Client: A methionine, the first of an adjacent pair, sits in a loop at the binding site on my target, the UPF0102 protein DEQ75_02000 from Pseudomonadota. The binder is an antibody Fv.

The target sequence is: MTKSRKKAEWNGRMAEHLVALFYRIRGYRLLHRRYRCHGGEIDLIMTRRSTFAFIEVKWRARADTPLDAVLPGPRQRRRIRAAASHFLAGIGMMEPVCRFDIVILSGWLNWLIYADTD

The starting design is: VH: QVHLVQSGSELKKPGASVKVSCKASGYTITRGAIKWVRQAPGQGLEWMGWIFEAIDGTAYAQGFTGRFVFSLDTSVDTAFLEISSLKTEDTGIYYCATIPIDPDSDSDEDLEEREVWGRGTLVTVSS VL: QSVLTQPPSASGTPGQSVNISCSGSSSNIGAGDVYWYQQLPGTAPKLLIYRNNNRPSGVPDRFSGSKSDTSASLAISGLRSEDEADYYCATWDKSLKAWLFGGGTKLTVL

A model of the two together, with the target as the first chain:
């Protein structure tokens, strides 16, 4: 594993931890980190009251990278939805209130939060 | 490693109450919905409903909305089923079940594969 | 009467195959996934098949599930005496907003 790839993986994991902390301060509880299933994955699954938040975390190393290059495309959005459905079925929760959030970090101090993007 | 330990058999008269316990071991009771299932003697399984602390949620299946109450005591990782005004038709085995959620799991295992059942509590209601 | 209909009994001899049916409606099997549970005598139910055709680790591949339209089927090939148990289908019903169990099928291995 190259130094550059190892640093990128570390930054991604730290970004997920920081985003989880941000949501915890807002009253969310962490249910699962890095949920994977056949056909999809989600970075964070968190709950507050009766709402499930399915959160994708993106690290943007350069602030000048266009947002369209970082935001999930149609295929990734389907994978996120597939993973959410698998998780909910797996815990027996049918038809809960869900929201899909995208959090983009451009450096550790620049956050863009796209809440309820469904 | 994850276990649900249910309380022992109960013998009750009609009109009494019973409180069945379901204690989590190896995980925190709030990290999954607790489902309750009844099985009358020689009969099939009946889904009674669930309680899930993490979403402040409780649901009761039709037919279980009156005398049946689910609760949790998170200080001792225990779920409870209370049945009031017992009737002879309440006789049966009462199971609790859950799918534990581990926030940091990196297993390839699907969540359903983690499903755990208690061994059941026999409640006998007899004159 | 159960909303999900299963035959009350099924039988076979060791080495045979058997299918256990589960009939539902457009609001349950037709709209969602089917689960199968095995209940050995004197024990709690155990998940056998989830989301129509997936086997948990430790469940032999001679157990398989399928669904078509508003019906589901559990197939057991190469029957063994230890397969003698009660088998239940389960699914979510959108109209009733409830999980349902089928009535159960008692499998006898002769």
């Amino acid at each position: 594993m190259t130094k550059s790839r190892k640093k990128a993986e570390w930054n991604g994991r730290m970004a997920e931890h920081l985003v989880a902390l941000f949501y915890r301060i807002r009253g969310y509880r962490l249910l699962h980190r890095r949920y994977r299933c056949h056909g999809g994955e989600i970075d964070l699954i968190m709950t507050r009251r009766s709402t499930f938040a399915f959160i994708e975390v993106k690290w943007r190393a350069r602030a000048d990278t266009p947002l369209d290059a970082v935001l999930p495309g149609p295929r990734q959005r389907r994978r996120i939805r597939a993973a959410a459905s698998h998780f909910l079925a797996g815990i027996g929760m049918m038809e809960p209130v869900c929201r899909f959030d995208i959090v983009i970090l451009s450096g550790w101090l620049n956050w863009l939060i796209y809440a309820d993007t469904d | 490693q994850v276990h649900l330990v249910q309380s022992g058999s109960e013998l009750k008269k009609p009109g009494a109450s019973v409180k069945v316990s379901c204690k989590a071991s190896g995980y925190t009771i709030t990290r999954g919905a607790i489902k309750w299932v009844r099985q009358a003697p020689g009969q099939g399984l009946e889904w009674m409903g669930w309680i899930f602390e993490a979403i402040d949620g409780t649901a009761y299946a039709q037919g279980f909305t009156g005398r049946f109450v689910f609760s949790l005591d998170t200080s001792v990782d225990t779920a409870f089923l209370e049945i009031s005004s017992l009737k002879t038709e309440d006789t049966g085995i009462y199971y609790c079940a859950t799918i534990p959620i581990d926030p940091d799991s990196d297993s390839d295992e699907d969540l359903e594969e983690r499903e755990v059942w208690g061994r059941g509590t026999l409640v006998t209601v007899s004159s | 009467q159960s909303v999900l209909t299963q035959p009350p009994s099924a039988s076979g001899t060791p080495g045979q195959s058997v299918n256990i049916s589960c009939s539902g409606s457009s609001s349950n099997i037709g709209a969602g996934d089917v689960y199968w549970y095995q209940q050995l005598p004197g024990t709690a139910p155990k998940l056998l098949i989830y989301r129509n055709n997936n086997r948990p680790s430790g469940v032999p591949d001679r157990f398989s599930g399928s669904k078509s339209d508003t019906s589901a089927s559990l197939a057991i090939s190469g029957l063994r005496s230890e397969d003698e148990a009660d088998y239940y289908c389960a699914t979510w019903d959108k109209s009733l907003k409830a999980w349902l169990f089928g009535g159960g099928t008692k499998l006898t291995v002769l």

Consultant: That is the target's Met93, and VH Trp50 and VH Phe52 both rest against it. Nearby, CDR-H3 covers the target's Leu31, Phe87 and Ile91, while VL meets its His86, Met94 and Glu95. Numbering is sequential along each chain and follows no antibody scheme. Every structure and effect I describe comes from computational prediction of the interface, not from measurement.

Client: With the starting design as the baseline, what does VH leucine 111 to tryptophan do?

Consultant: That variant ranks far worse. In CDR-H3, the leucine lies against the target's Tyr35, Phe87 and Gly90. With tryptophan there is no reliable placement of the antibody, so I have no new contacts to describe. The large, rigid indole may simply not fit that space.

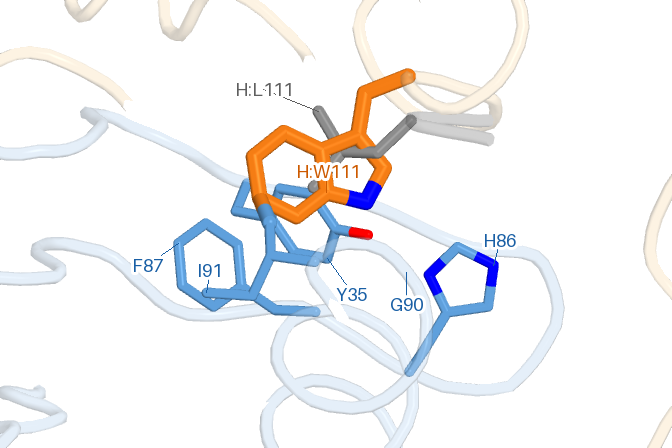
VH leucine 111 to tryptophan, with the old side chain in gray, the new one in orange, and target Tyr35, His86, Phe87, Gly90 and Ile91 in blue. Here and below, any dashes link polar atoms that lie close in one sampled model; a bond that most other predictions lack is treated as absent in the text.

Client: What about VL tryptophan 92 to valine, in CDR-L3?

Consultant: It ranks worse. Valine still touches the target's Met94, as tryptophan does, but probably covers less of it. Elsewhere, VH Ile55 picks up target Met93, while VH Pro103 loses target Leu31.

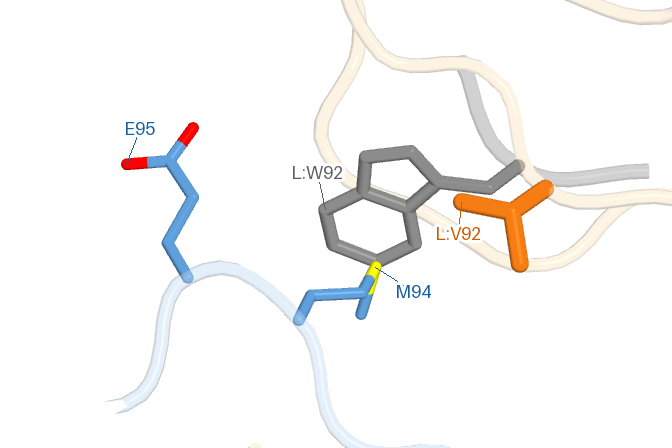
VL tryptophan 92 to valine, beside target Met94 and Glu95.

Client: And VH leucine 111 to serine?

Consultant: Serine ranks worse than leucine. It keeps the contact with target Gly90 but gives up Tyr35 and Phe87. A short polar side chain seems unable to replace the leucine's nonpolar surface against those rings. Together with the tryptophan result, that suggests a preference for a medium-sized hydrophobic residue.

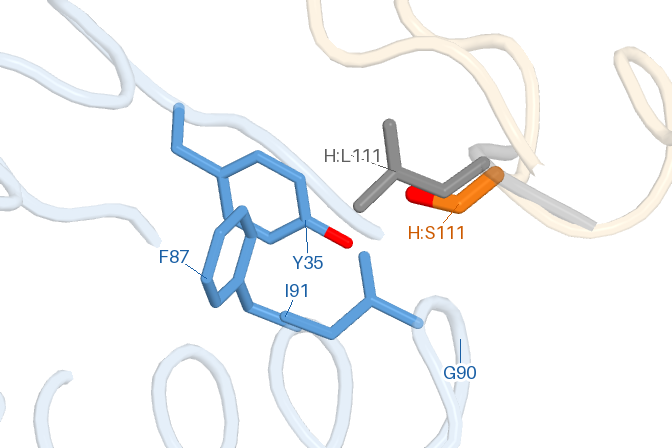
VH leucine 111 to serine, with target Tyr35, Phe87, Gly90 and Ile91.

Client: How does VH isoleucine 101 to tyrosine fare?

Consultant: It ranks worse than the baseline. This CDR-H3 isoleucine spans the target's Leu31, on a strand, and its Phe87 and Ile91, on a helix. Tyrosine retains only Leu31, although VH Ile55 gains target Met93. I infer that a branched aliphatic group fits between strand and helix more neatly than a long, flat ring.

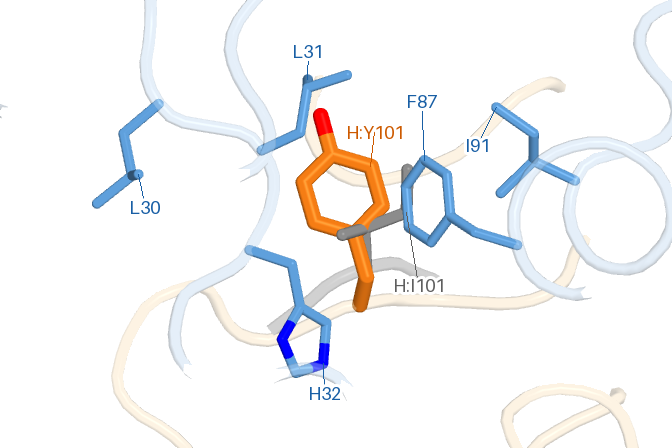
VH isoleucine 101 to tyrosine, among target Leu30, Leu31, His32, Phe87 and Ile91.

Client: In CDR-H1, what happens with VH lysine 35 to threonine?

Consultant: The variant ranks worse. Lysine only grazes the target's Ile91 and Gly92, and threonine makes no lasting contact. VH Ile101 also loses target Leu31, so the lysine may help indirectly by positioning CDR-H3.

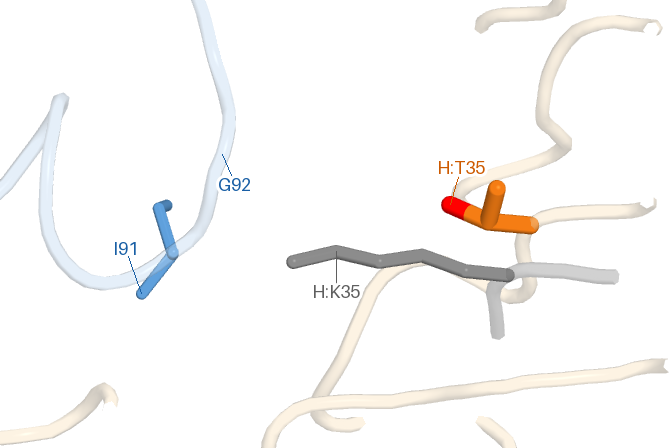
VH lysine 35 to threonine, near target Ile91 and Gly92.

Client: What about VH glycine 57 to aspartate, in CDR-H2?

Consultant: That ranks far worse. The glycine has no consistent contact with the target, yet the aspartate variant cannot be placed with any certainty. Contacts don't explain this. The loop may need glycine's backbone freedom, or may lack room for a charged side chain.

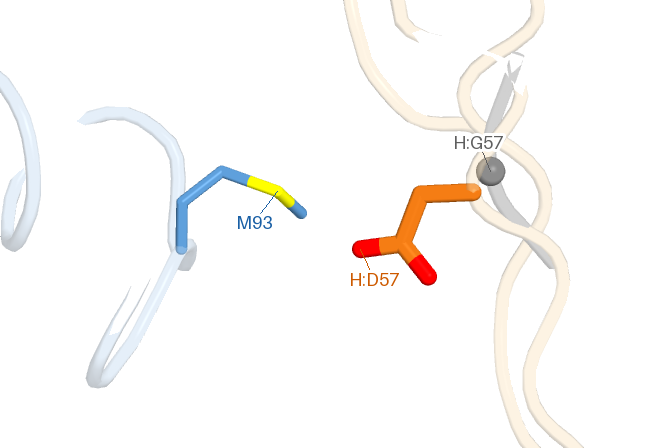
VH glycine 57 to aspartate, laid onto the baseline's pose, with target Met93.

Client: And VL tryptophan 92 to leucine?

Consultant: Leucine ranks worse too. It still meets target Met94, but VL Trp99 loses that methionine and VH Leu111 loses target Gly90. In exchange, VH Ile55 reaches target Met93 and VH Asp108 forms a salt bridge with target Arg36. Since both aliphatic replacements fall short, tryptophan's broad ring probably supplies something beyond hydrophobicity alone.

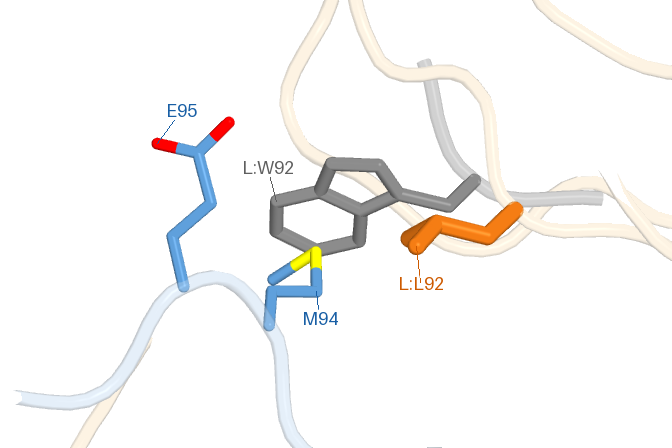
VL tryptophan 92 to leucine, beside target Met94 and Glu95.

Client: What does VH serine 105 to glutamate do?

Consultant: The ranking is about the same, so serine stays. In CDR-H3 it brushes the target's His32, and glutamate brushes both His32 and Arg33. An acid near an arginine could form a salt bridge, but none appears for this glutamate.

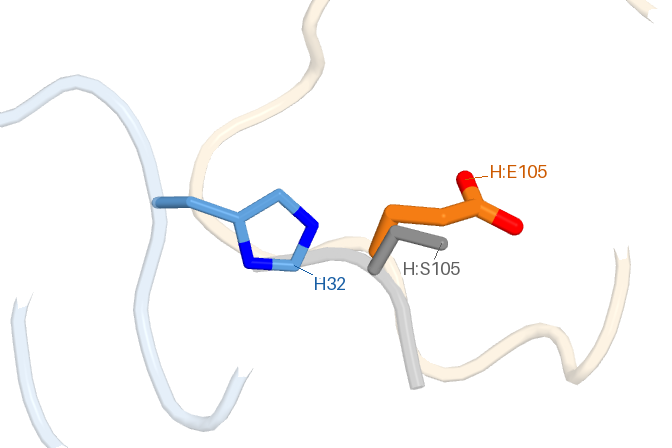
VH serine 105 to glutamate, next to target His32.

Client: How about VH tryptophan 50 to tyrosine?

Consultant: This variant ranks better and becomes the baseline. Both rings sit against the target's Met93 from CDR-H2, so the contacts alone don't account for the gain. Perhaps the smaller ring is easier to accommodate beside the methionine.

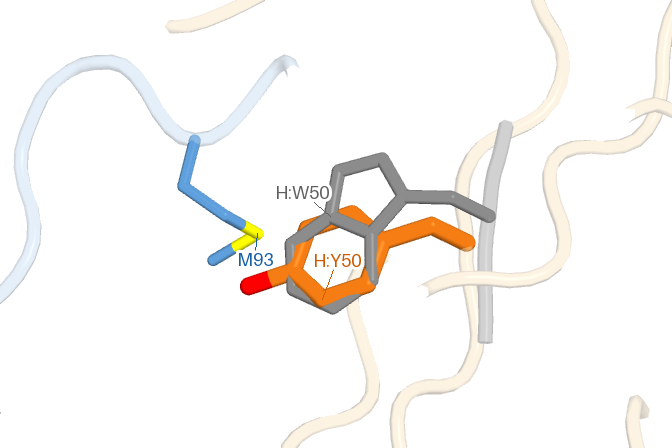
VH tryptophan 50 to tyrosine, with target Met93.

Client: On that baseline, what about VH aspartate 108 to glycine?

Consultant: It ranks about level, and the change is not kept. Neither residue holds a steady contact with the target from this part of CDR-H3. The aspartate's salt bridge in the VL Leu92 variant therefore looks incidental.

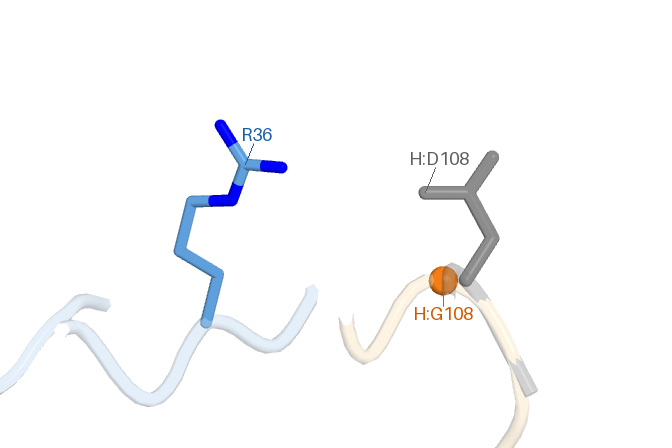
VH aspartate 108 to glycine, with target Arg36.

Client: And VH aspartate 56 to leucine?

Consultant: Leucine there ranks far worse. The CDR-H2 aspartate rests against the target's Arg49, whereas the variant yields no trustworthy arrangement of the complex. An acidic group plausibly suits that positively charged neighbourhood better than a hydrocarbon does, though an effect on loop shape is also possible.

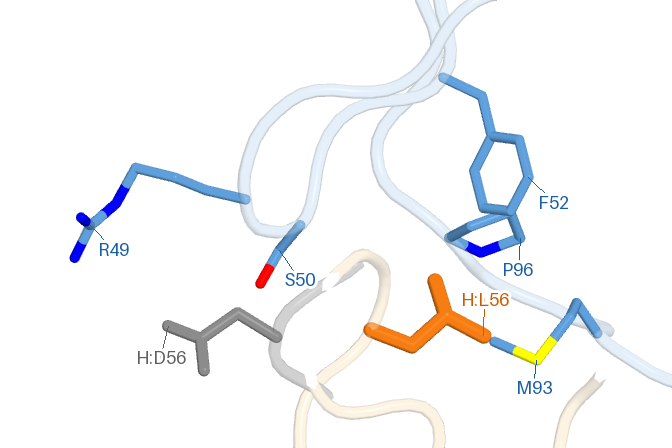
VH aspartate 56 to leucine, laid onto the baseline's pose, with target Arg49, Ser50, Phe52, Met93 and Pro96.

Client: What comes of VH phenylalanine 52 to valine?

Consultant: It also ranks far worse. In the baseline, this CDR-H2 ring presses on the target's Met93. With valine, the prediction settles on no dependable binding mode. Methionine's flexible, sulfur-containing side chain pairs well with aromatic faces, and valine is probably too short to stand in.

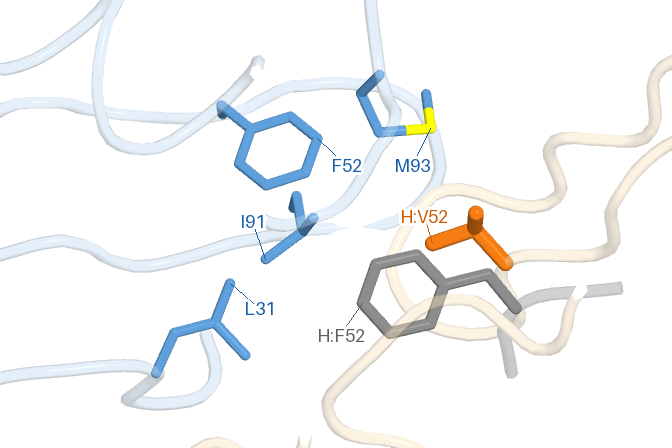
VH phenylalanine 52 to valine, with the target's Leu31, Phe52, Ile91 and Met93.

Client: What about VH aspartate 56 to glutamate?

Consultant: The two rank about equally, and aspartate remains. Glutamate trades packing against the target's Arg49 for glancing contact with Arg49 and Ser50, and VH Pro103 loses target Leu31. Set beside the leucine result, this suggests that charge or polarity matters more here than close packing.

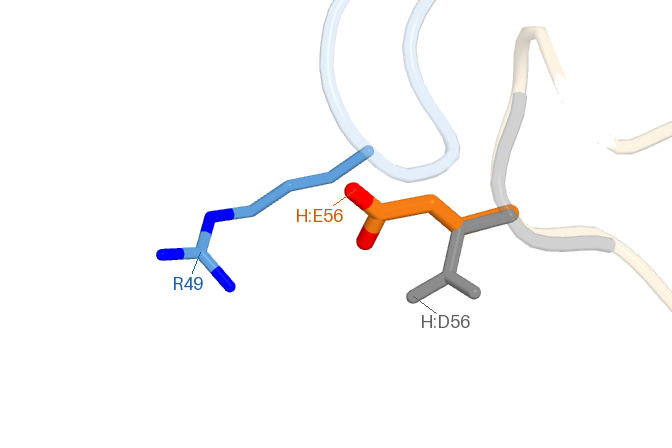
VH aspartate 56 to glutamate, near target Arg49.

Client: And VH tyrosine 50 to arginine?

Consultant: The ranking is essentially unchanged, so the baseline keeps tyrosine. Arginine scarcely reaches the target's Met93, which tyrosine lies against. An aromatic contact thus seems optional at this position, and tyrosine's earlier gain may owe more to removing the wide indole.

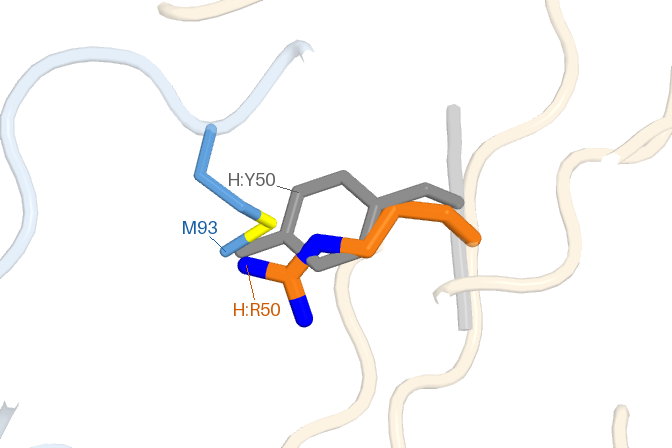
VH tyrosine 50 to arginine, with target Met93.

Client: How does VH isoleucine 99 to valine fare?

Consultant: Valine ranks better and joins VH Tyr50 in the baseline. This CDR-H3 position contacts the target's Ile91 either way, but VH Phe52 now regains a contact with the target's own Phe52 that the starting design also has. Trimming one carbon may let the neighbouring hydrophobic groups settle closer together.

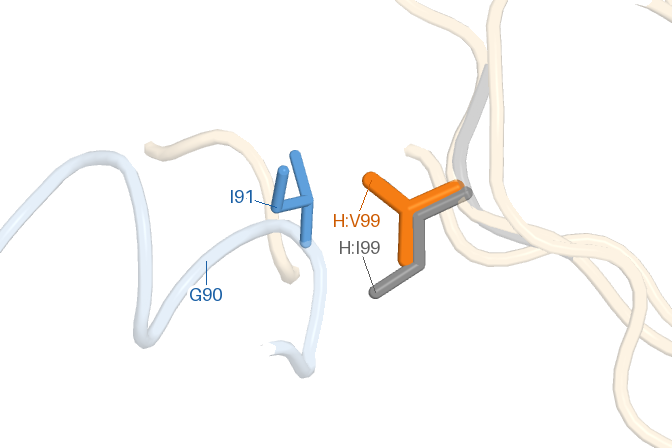
VH isoleucine 99 to valine, beside target Gly90 and Ile91.

Client: What happens with VH isoleucine 55 to tyrosine?

Consultant: It ranks better, and the change is carried forward. From CDR-H2, isoleucine touches the target's Thr47 and Phe52. Tyrosine lies across its Ser50, Thr51, Phe52, Met93 and Pro96, and hydrogen bonds to the Ser50 backbone, including through its own backbone.

The neighbours adjust as well. VH Phe52 gains target Leu31, and VH Asp56 gains a backbone hydrogen bond to target Ser50. VH Ala54 comes against target Arg29 but loses its backbone hydrogen bond to target Thr47. Tyrosine seems to suit a patch that mixes nonpolar side chains with available backbone groups, though the loop's adjustment may contribute too.

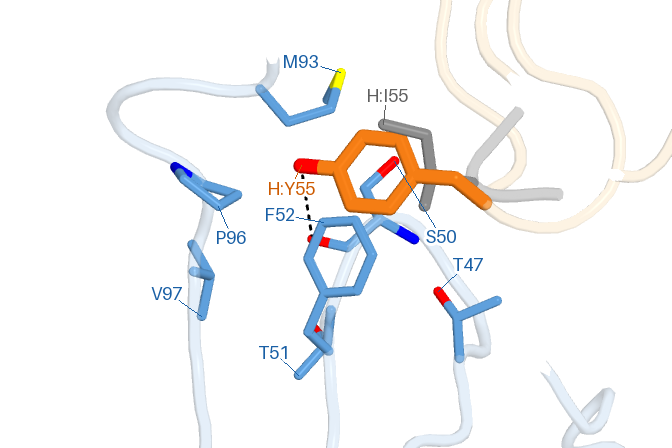
VH isoleucine 55 to tyrosine, among target Thr47, Ser50, Thr51, Phe52, Met93, Pro96 and Val97.

Client: And VL tyrosine 35 to valine, in CDR-L1?

Consultant: That ranks much like the baseline and is not adopted. Tyrosine only skims the target's Ala89 and Met94, and valine has no persistent contact. Those light touches apparently add little.

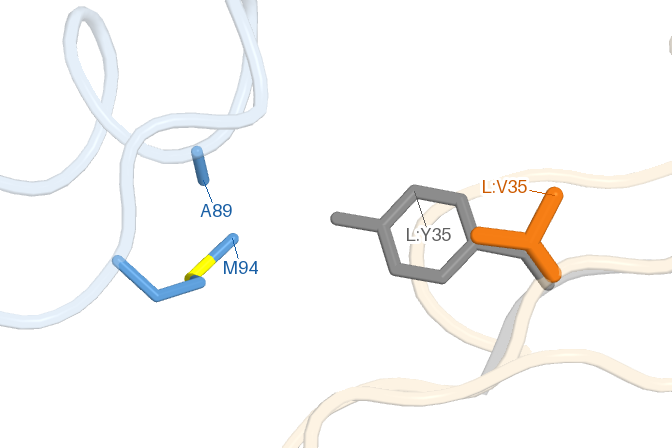
VL tyrosine 35 to valine, near target Ala89 and Met94.

Client: Which design comes out best overall?

Consultant: The one combining VH tryptophan 50 to tyrosine, VH isoleucine 99 to valine and VH isoleucine 55 to tyrosine. It ranks far better than the start, and its interface is predicted with confidence, although whether it really binds is unknown.

Its sequence is: VH: QVHLVQSGSELKKPGASVKVSCKASGYTITRGAIKWVRQAPGQGLEWMGYIFEAYDGTAYAQGFTGRFVFSLDTSVDTAFLEISSLKTEDTGIYYCATVPIDPDSDSDEDLEEREVWGRGTLVTVSS VL: QSVLTQPPSASGTPGQSVNISCSGSSSNIGAGDVYWYQQLPGTAPKLLIYRNNNRPSGVPDRFSGSKSDTSASLAISGLRSEDEADYYCATWDKSLKAWLFGGGTKLTVL

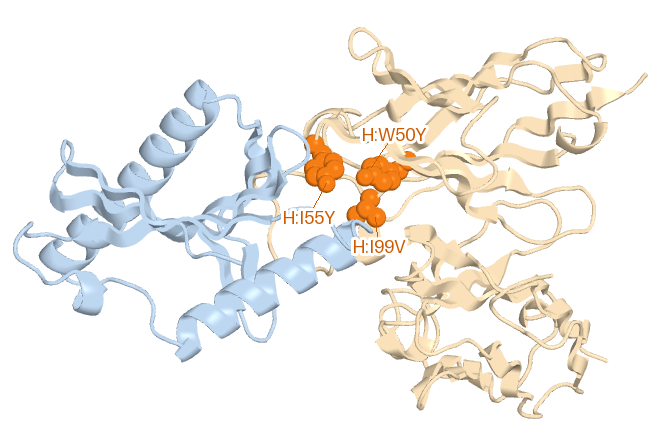
The whole final complex, with the target in pale blue, the binder in pale orange, and side chains that differ from the start as orange spheres.

Client: So what does this target want from a binder?

Consultant: The predictions favor aromatic rings around the target's paired methionines: VH Phe52 and VH Tyr55 at Met93, and VL Trp92 at Met94. At VH position 50 they prefer tyrosine to tryptophan, with arginine doing about as well as tyrosine. Over the target's Leu31, Tyr35, Phe87 and Ile91, they favor aliphatic side chains of modest size, namely VH Val99, VH Ile101 and VH Leu111. Near the target's Arg49 and Ser50, either acidic residue serves at VH position 56.

Polar contacts surround this core in both the starting and final models. VH Glu53 pairs with target Arg29, VH Asp104 with target Arg33, VL Arg51 with target His86, and VL Trp99 with the backbone of target Gly92, but no variant tests their importance.

The predictions weigh most heavily against tryptophan at VH 111, valine at VH 52, leucine at VH 56 and aspartate in place of VH Gly57. They also disfavor serine at VH 111, tyrosine at VH 101, threonine in place of VH Lys35, and smaller aliphatic residues at VL 92. Overall, they favor matching each hydrophobic side chain to its space and adding reach where CDR-H2 can meet the target's backbone.